A binder for this site has to cover exposed hydrophobic side chains while also accommodating the charges that lie among them. The target is a GatB/YqeY domain-containing protein from a Chloroflexota bacterium, and its helices present methionine and leucine alongside lysine and several arginines.

Target sequence: MSLRDRLKDDVATAMRSGNNQQRDTIRMVLSSLALVEKELKRDANDDETLGVIVKAVKTRKESVDAYTAANRSDLAAAEEAEIAILSVYLPEQLSDADVDALVKEAIAATGAASAKEMGKVMGWLGPKTKGKVDGKVLSGKVTAALAALG

The starting design, a 92-residue minibinder: GSLPEEVIEEVLSELGEIDLESGLYLFVFEDENGTLYGVDILIDDDDDDVTVYIYPWVPNMSDEEQEEVGQAIVDYLKKLLPDKKYKTEYSQ

Modelled complex:
């Protein structure tokens, strides 16, 4: 079963059960995916579907940060609940140790020696970390690792 | 036309081109600002009492406009699937 088909099955289940938050959260992903599929002129594959989900999670994390900064913990909690709904579709998350090991490997593989070369390191990491670690956490670890070299 | 009429026309045009089997049908549209809207239709035949769920999700529509869209789609589908149970749910 493709990731796309799993999303469709789960929204149908949420419609039947009246789980409005789950229904609406998954439907917005499916709506974004439909636009991607219009451009592709075919069904999206699992990698393309994962990309839509990762973006949806990222957008909601930005909202959590904004609501938290505005002292609106009620609205931040609603966004966190949506992140939790979407997170079940992400691949197994990398442990902190796994991320640290990949960052070391990326620096070695790219030959990066300073923060100026962060783009090379992040580019190498992208395909290996998609959906498996928060991008903010990853970029922070890369920044720290490159700074330790200088 | 109006936004409800535009949504109704697009959905009915697409419904006329498909075989209405069980499943989820998503009709997605984008406005000038990039805001997504549309209609979900679930034809659920897992029960003896096959239910067609119709859920307009159009953030720029009033409740009355959403009901207009939902009712028009129900009226169309009833002509094709007259023995089904129809349930509409509207966004808040």
């Amino acid at each position: 079963m493709s990731l796309r088909d799993r999303l469709k099955d789960d929204v149908a289940t949420a419609m039947r059960s009246g789980n409005n938050q789950q229904r609406d959260t998954i439907r917005m992903v499916l709506s974004s995916l439909a636009l991607v599929e219009k451009e592709l002129k075919r069904d999206a594959n699992d990698d393309e579907t994962l990309g839509v989900i990762v973006k949806a999670v990222k957008t909601r994390k930005e909202s959590v940060d904004a609501y938290t900064a505005a002292n609106r913990s009620d609205l931040a909690a609603a966004e966190e609940a949506e992140i939790a709904i979407l997170s079940v579709y992400l691949p197994e998350q990398l442990s902190d140790a796994d991320v640290d090991a990949l960052v070391k490997e990326a620096i070695a593989a790219t030959g990066a020696a300073s923060a100026k070369e962060m783009g090379k390191v992040m580019g190498w990491l992208g395909p290996k970390t998609k959906g498996k670690v928060d991008g903010k956490v990853l970029s922070g670890k890369v920044t720290a690792a490159l700074a330790a070299l200088g | 036309g109006s936004l409800p009429e535009e949504v109704i026309e697009e959905v009915l045009s697409e419904l006329g081109e498909i075989d209405l089997e069980s499943g989820l049908y998503l009709f997605v549209f984008e406005d000038e600002n990039g805001t997504l809207y549309g209609v979900d239709i679930l034809i659920d035949d897992d029960d003896d009492d096959v239910t067609v769920y119709i859920y307009p999700w159009v953030p720029n529509m009033s409740d009355e406009e959403q009901e207009e869209v939902g009712q028009a789609i129900v009226d169309y589908l009833k002509k094709l699937l007259p023995d089904k149970k129809y349930k509409t749910e509207y966004s808040q």

Nothing here is measured in a lab: all structures and outcomes are computed predictions.

The binder lays a β-sheet against the target's helices. On strand 1, Leu24, Leu26 and Val28 face a stretch running from target Lys8 and Met15 to Leu30, Ser31 and Ala34. Strand 2 contributes Leu36 and Leu42, along with Asp40 and Asp44, which pair with target Arg27 and Arg16. Strand 3 carries the aromatic row of Tyr53, Tyr55 and Trp57. Each trial mutates the best design so far, called the parent.

Trial 1 combines Trp57→Phe and Glu89→Ile. The tryptophan rests against target Arg27, and the glutamate, in a loop, forms a salt bridge with target Arg23. Judged against the parent, the pair confers diminished predicted binding. Phe57 makes no lasting contact, and Ile89 only grazes Arg23. Both arginines lose a partner, and either loss could account for the result.

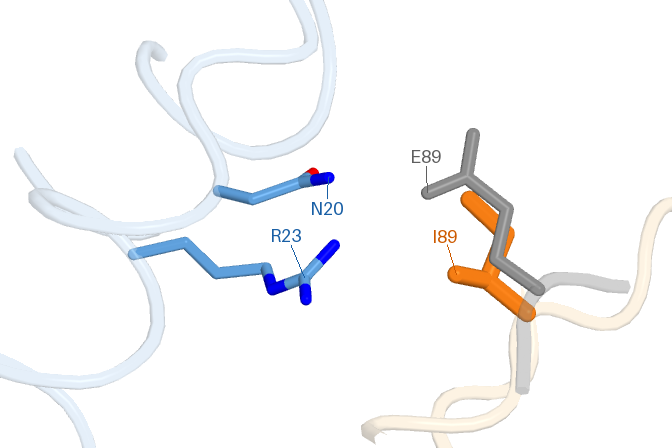
Glu89→Ile near target Asn20 and Arg23, with the old side chain gray, the new one orange and target residues blue. Throughout, dashed lines are the polar contacts of just the one model drawn; the text follows the consensus of the predictions, so the two can differ.

Trial 2 makes Leu26→Ile and Tyr53→Arg. Leu26 lies on target Leu30, while Tyr53 just brushes target Met15 and Arg16. The variant's affinity is estimated to be far lower than the parent's. Ile26 still reaches Leu30, but Arg53 puts a positive charge close to Arg16, and the bridge from binder Glu89 to target Arg23 disappears. Repulsion is a likely cause, though a cost from the isoleucine cannot be excluded.

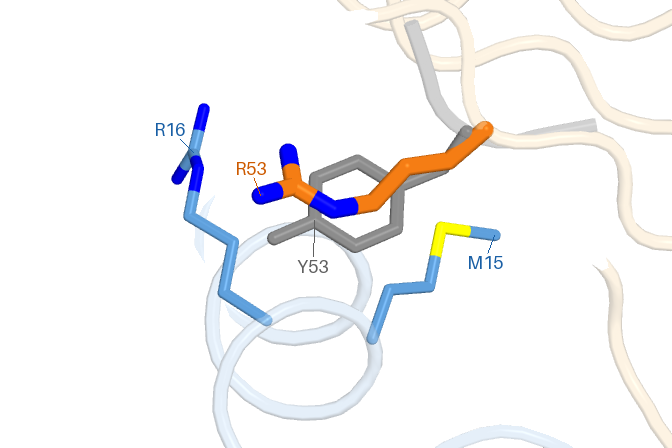
Tyr53→Arg beside target Met15 and Arg16.

Trial 3 pairs Leu24→Phe with Tyr53→Ile, replacing a leucine that sits against target Lys8 and Met15 and the tyrosine at the edge of Met15 and Arg16. Built from the parent, this variant is predicted to be much the weaker binder. It has no reliable placement on the target, so new contacts cannot be read. A bulky ring may fit poorly at position 24, or a short, branched side chain may serve poorly at 53.

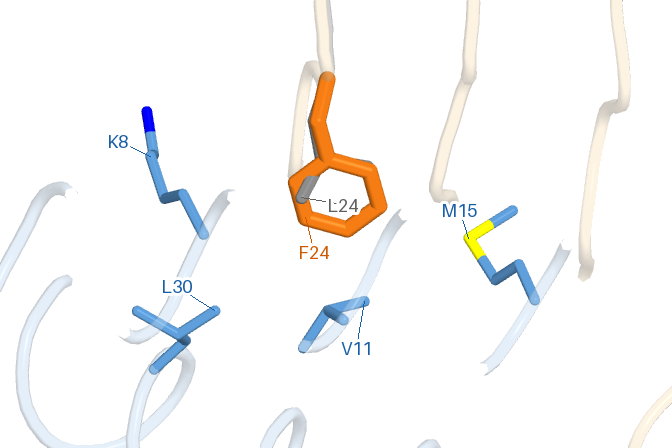
Leu24→Phe with target Lys8, Val11, Met15 and Leu30.

Trial 4 introduces Tyr55→Asn and Gln71→Lys. Tyr55 lies against target Arg23 and Arg27, whereas Gln71, on binder helix 2, has no regular contact. Taken together, the mutations appear to disfavor modelled binding strongly. Asn55 scarcely reaches Arg27, Lys71 stays out of the interface, and binder Tyr53 gains a hydrogen bond to target Asp24. In this setting the ring's packing seems to go without an adequate replacement, and added positive charge may also be unwelcome opposite a basic site.

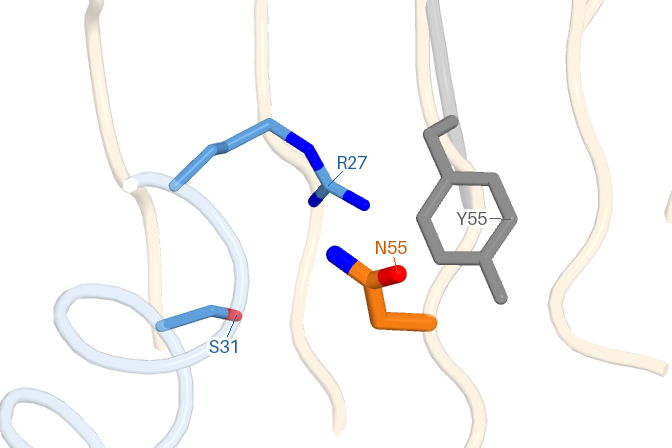
Tyr55→Asn near target Arg27 and Ser31, with the old binder laid onto the new pose.

Trial 5 tries Leu24→Ile and Leu36→Met. Leu24 touches target Lys8 and Met15, and Leu36 touches target Ser31 and Leu35. The prediction marks this pair as strongly affinity-reducing. No dependable binding arrangement emerges, so contacts offer no explanation. Both mutations preserve hydrophobicity, which suggests that side-chain shape matters at one or both positions.

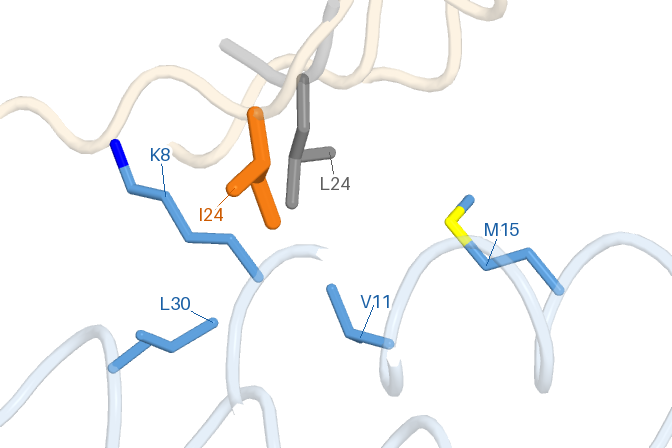
Leu24→Ile with target Lys8, Val11, Met15 and Leu30.

Trial 6 changes two neighbors on strand 2, with Leu42→Tyr and Asp44→Glu. Leu42 covers target Ala12 and Met15, and Asp44 lies against target Arg16 in a salt bridge. The resulting binder is expected to be far looser than the parent. Its position on the target is uncertain. Tyrosine may be too large for the space over Ala12, or glutamate's extra methylene may misplace a charge that is otherwise preserved.

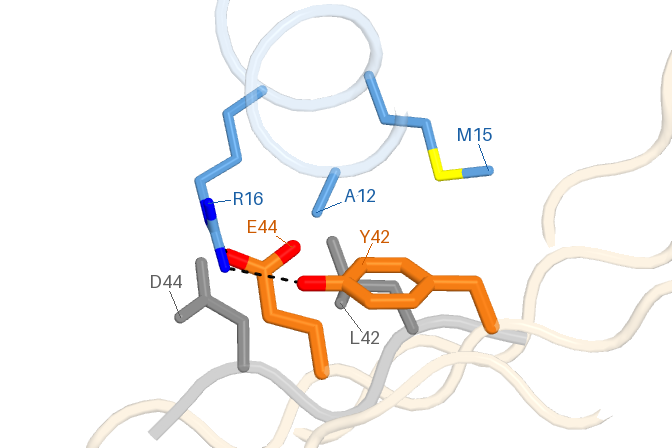
Leu42→Tyr and Asp44→Glu opposite target Ala12, Met15 and Arg16.

Trial 7 makes Asp40→Gly and Tyr55→Leu. Asp40 contacts target Arg27 and pairs with its charge, while Tyr55 lies along both Arg23 and Arg27. Compared with the parent, these mutations confer greatly diminished predicted binding. The complex has no well-defined geometry. Altering two partners of Arg27 at once may be costly, and glycine, a poor strand former, could also loosen the sheet.

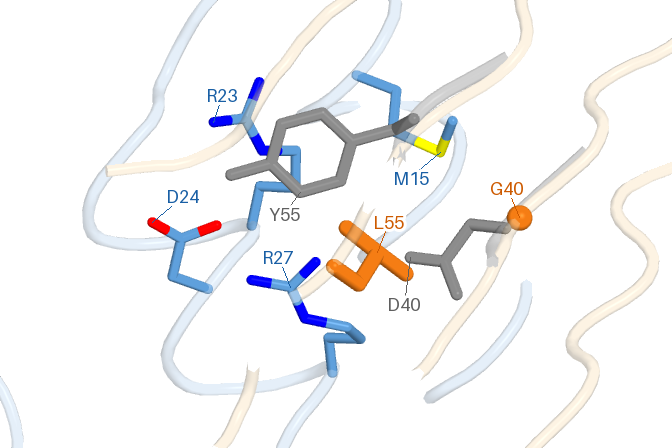
Tyr55→Leu and Asp40→Gly near target Met15, Arg23, Asp24 and Arg27, with the variant laid onto the earlier design's pose.

Trial 8 combines Leu24→Asp, at the contact with target Lys8 and Met15, and Trp57→Leu, at the contact with target Arg27. Estimated affinity falls far below that of the parent. The variant cannot be placed with any certainty. Although aspartate could in principle pair with Lys8, it would bring charge onto a largely nonpolar patch, and leucine offers Arg27 much less surface than an indole does. Either could be responsible.

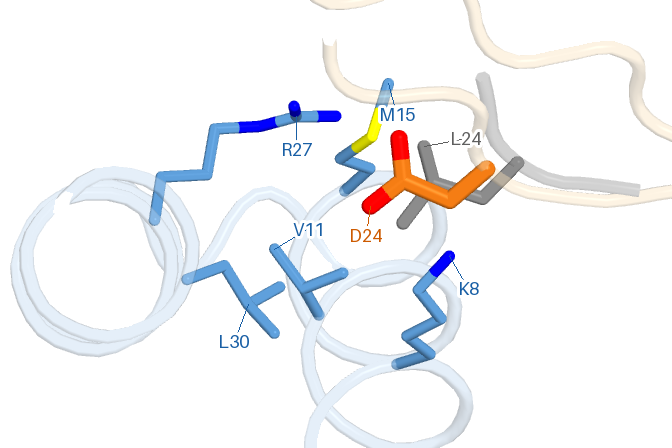
Leu24→Asp among target Lys8, Val11, Met15, Arg27 and Leu30.

Trial 9 alters strand 3 through Tyr53→Ile and Tyr55→Phe. The first tyrosine skims target Met15 and Arg16, and the second rests on target Arg23 and Arg27. Set beside its parent, the variant is modelled as by far the weaker binder. There is no trustworthy pose to inspect. Tyr53→Ile now features in two large losses, which casts suspicion on it, but it is isolated in neither, and the missing hydroxyl at 55 may contribute.

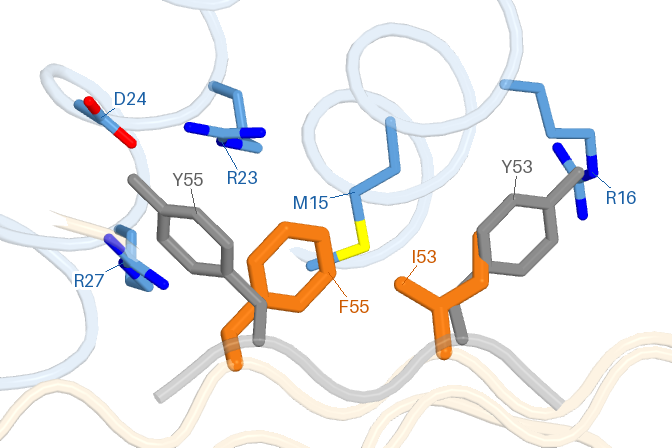
Tyr55→Phe and Tyr53→Ile with target Met15, Arg16, Arg23, Asp24 and Arg27.

Trial 10 makes Leu3→Glu in a loop near the N terminus and Thr88→Val on strand 4. Neither original residue keeps in contact with the target. As a pair, the mutations appear to favor predicted binding, and both are carried forward into the new parent.

Glu3 and Val88 make no consistent contact either, but the interface shifts. Binder Leu26 reaches target Lys8, binder Asp40 meets target Met15, and binder Glu30 forms a salt bridge with target Lys38. Meanwhile Val28 loses its packing against target Ser31, and Asp40 its packing against Arg27. The effect is presumably indirect: valine suits a β-strand, and extra negative charge could complement the basic site.

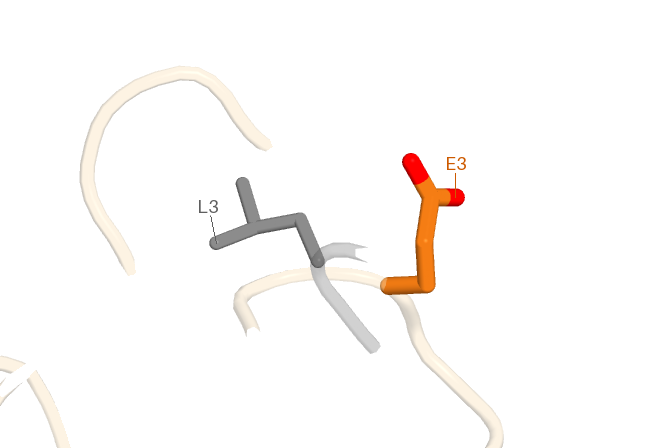
Leu3→Glu, with no target residue close enough to be drawn.

Trial 11 pairs Tyr55→Asn with Glu89→Ser. In the current parent, Tyr55 lies against target Arg23 and Arg27 and hydrogen-bonds to Asp24, while Glu89 no longer has a stable partner on the target. The computed effect is affinity-enhancing, and this variant becomes the parent.

Asn55 rests against Arg23 and hydrogen-bonds to it, as Ser89 adds a hydrogen bond to the same arginine. Two small polar side chains plausibly make room for Arg23 while satisfying its donors. Tyr55→Asn is also part of the large loss in trial 4, so its value may depend on Ser89 or on the trial 10 mutations, unless Lys71 causes that loss.

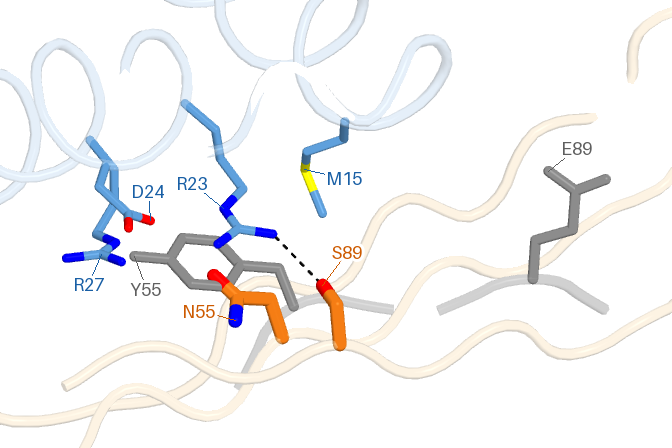
Tyr55→Asn and Glu89→Ser with target Met15, Arg23, Asp24 and Arg27.

Trial 12 introduces Tyr53→Glu and Tyr90→His. Tyr53 now sits against target Met15 and Arg16, and loop residue Tyr90 makes only glancing contact with target Arg23. This binder is expected to hold far more loosely than the parent. Glu53 keeps Met15 but loses Arg16, as binder Leu42 also loses its contact with that arginine. A backbone hydrogen bond between His90 and Arg23, and a new contact from binder Trp57 to target Ser31, do not compensate. Position 53 probably needs a broad ring more than a complementary charge, although the histidine may share the blame.

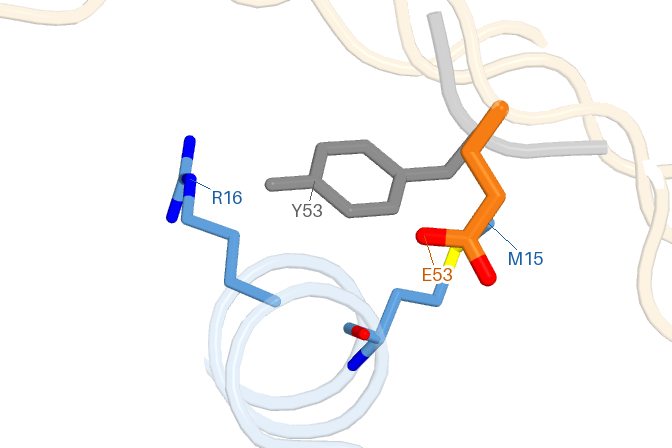
Tyr53→Glu beside target Met15 and Arg16.

Trial 13 makes Val28→Leu and Ser89→Tyr. In this parent Val28 again touches target Ser31, and Ser89 hydrogen-bonds to target Arg23. Judged against the parent, the pair confers reduced binding in the prediction. Leu28 retains the Ser31 contact, while Tyr89 finds no lasting partner. The lost hydrogen bond is the most visible explanation, consistent with a small polar residue suiting position 89.

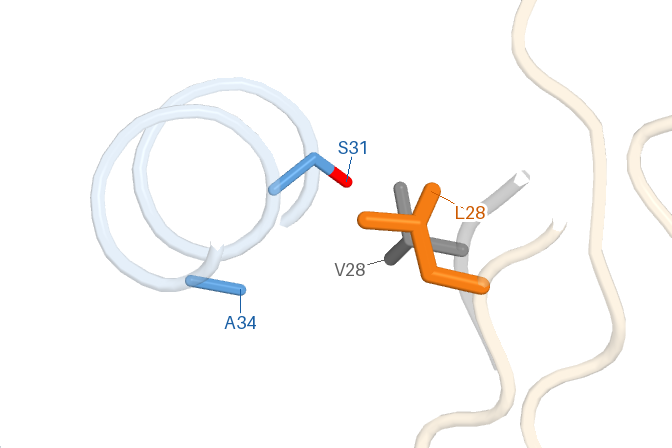
Val28→Leu opposite target Ser31 and Ala34.

Trial 14 combines Leu36→Pro and Trp57→Tyr. Leu36 rests on target Leu35, and Trp57 spans target Arg27 and Met28. The variant's affinity is estimated to be lower than the parent's. Pro36 touches both Ser31 and Leu35, and binder Val28 and Glu30 gain contacts with target Ala34 and Leu35, respectively. Tyr57 keeps Arg27 but gives up Met28. Proline lacks a backbone NH and may distort strand 2 despite the added contacts, and the smaller ring could also play a part.

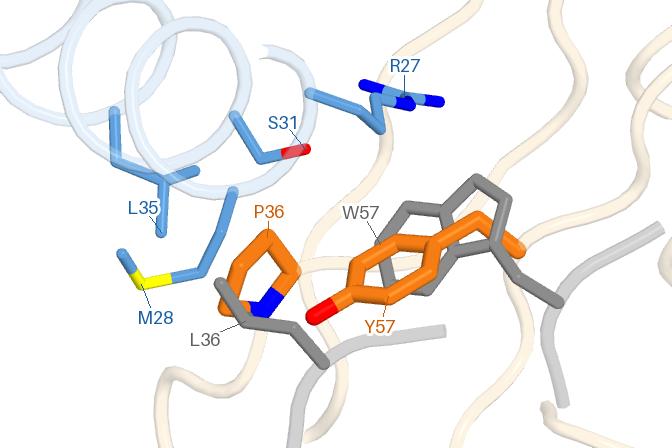
Leu36→Pro and Trp57→Tyr along target Arg27, Met28, Ser31 and Leu35.

Trial 15 enlarges two strand 1 residues, with Leu26→Phe and Val28→Leu. The originals touch target Leu30 and Ser31, respectively. Relative to its parent, this variant is predicted to be a much weaker binder. Phe26 reaches target Lys8, Val11 and Arg27 as well as Leu30, and Leu28 stays on Ser31, but binder Ser91 loses its hydrogen bond to target Arg23. The added bulk may shift the sheet enough to disturb polar contacts elsewhere, so touching more of the target need not mean fitting it better.

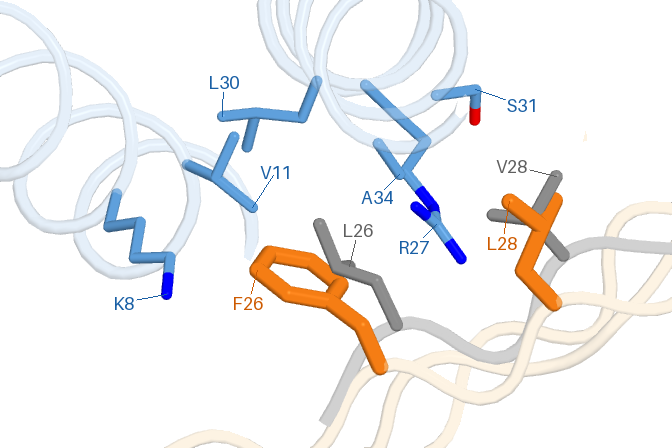
Leu26→Phe and Val28→Leu with target Lys8, Val11, Arg27, Leu30, Ser31 and Ala34.

Trial 16 pairs Asp40→Ser with Trp57→Tyr. Asp40 touches target Met15 and Arg27, forming a salt bridge with the latter, and Trp57 covers Arg27 and Met28. Taken together, the mutations appear neutral for predicted binding, and the parent is retained. Ser40 keeps only Met15, while Tyr57 stays on Arg27 and trades Met28 for a hydrogen bond to target Ser31. Binder Val28 also gains target Ala34, and binder Tyr90 forms a backbone hydrogen bond with Arg23. These additions may offset the lost salt bridge, which seems dispensable in this setting.

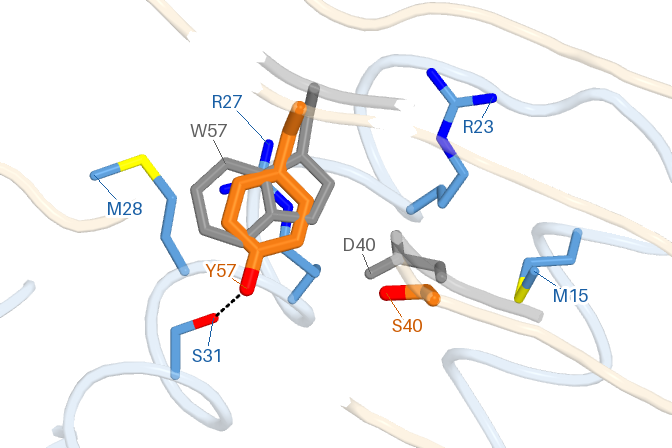
Trp57→Tyr and Asp40→Ser with target Met15, Arg23, Arg27, Met28 and Ser31.

The best design overall is the trial 11 variant, which carries Leu3→Glu, Tyr55→Asn, Thr88→Val and Glu89→Ser. Its predicted binding is far better than that of the starting design, and its interface is modelled with confidence.

Final sequence: GSEPEEVIEEVLSELGEIDLESGLYLFVFEDENGTLYGVDILIDDDDDDVTVYINPWVPNMSDEEQEEVGQAIVDYLKKLLPDKKYKVSYSQ

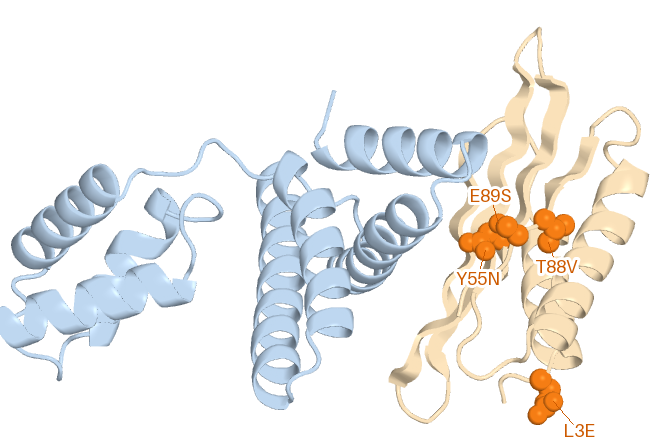
The whole final complex, with the target pale blue, the binder pale orange and the side chains that differ from the start as orange spheres.

For this target, the predictions favor a sheet with moderately sized aliphatic side chains over the nonpolar surface: binder Leu24 on target Lys8 and Val11, Leu26 on Leu30, Val28 on Ser31, Leu36 on Leu35, and Leu42 on Ala12, Met15 and Arg16. They favor an aromatic ring and a carboxylate at each of two target arginines, with Tyr53 and Asp44 serving Arg16, and Trp57 and Asp40 serving Arg27, although Tyr57 with Ser40 does about as well. Target Arg23 is best served by small polar residues, namely Asn55, Ser89 and Ser91, the last of which also hydrogen-bonds to target Asp24 and Arg27. Away from the interface, Glu3 and Val88 are worth keeping together.

Because every trial changes two residues, the cautions about single positions are inferences. The predictions disfavor variants that replace Leu24, add bulk at 26, 28 or 42, or exchange Tyr53 for a branched or charged residue. They also argue against a large side chain at 89 and against glycine or proline in strand 2.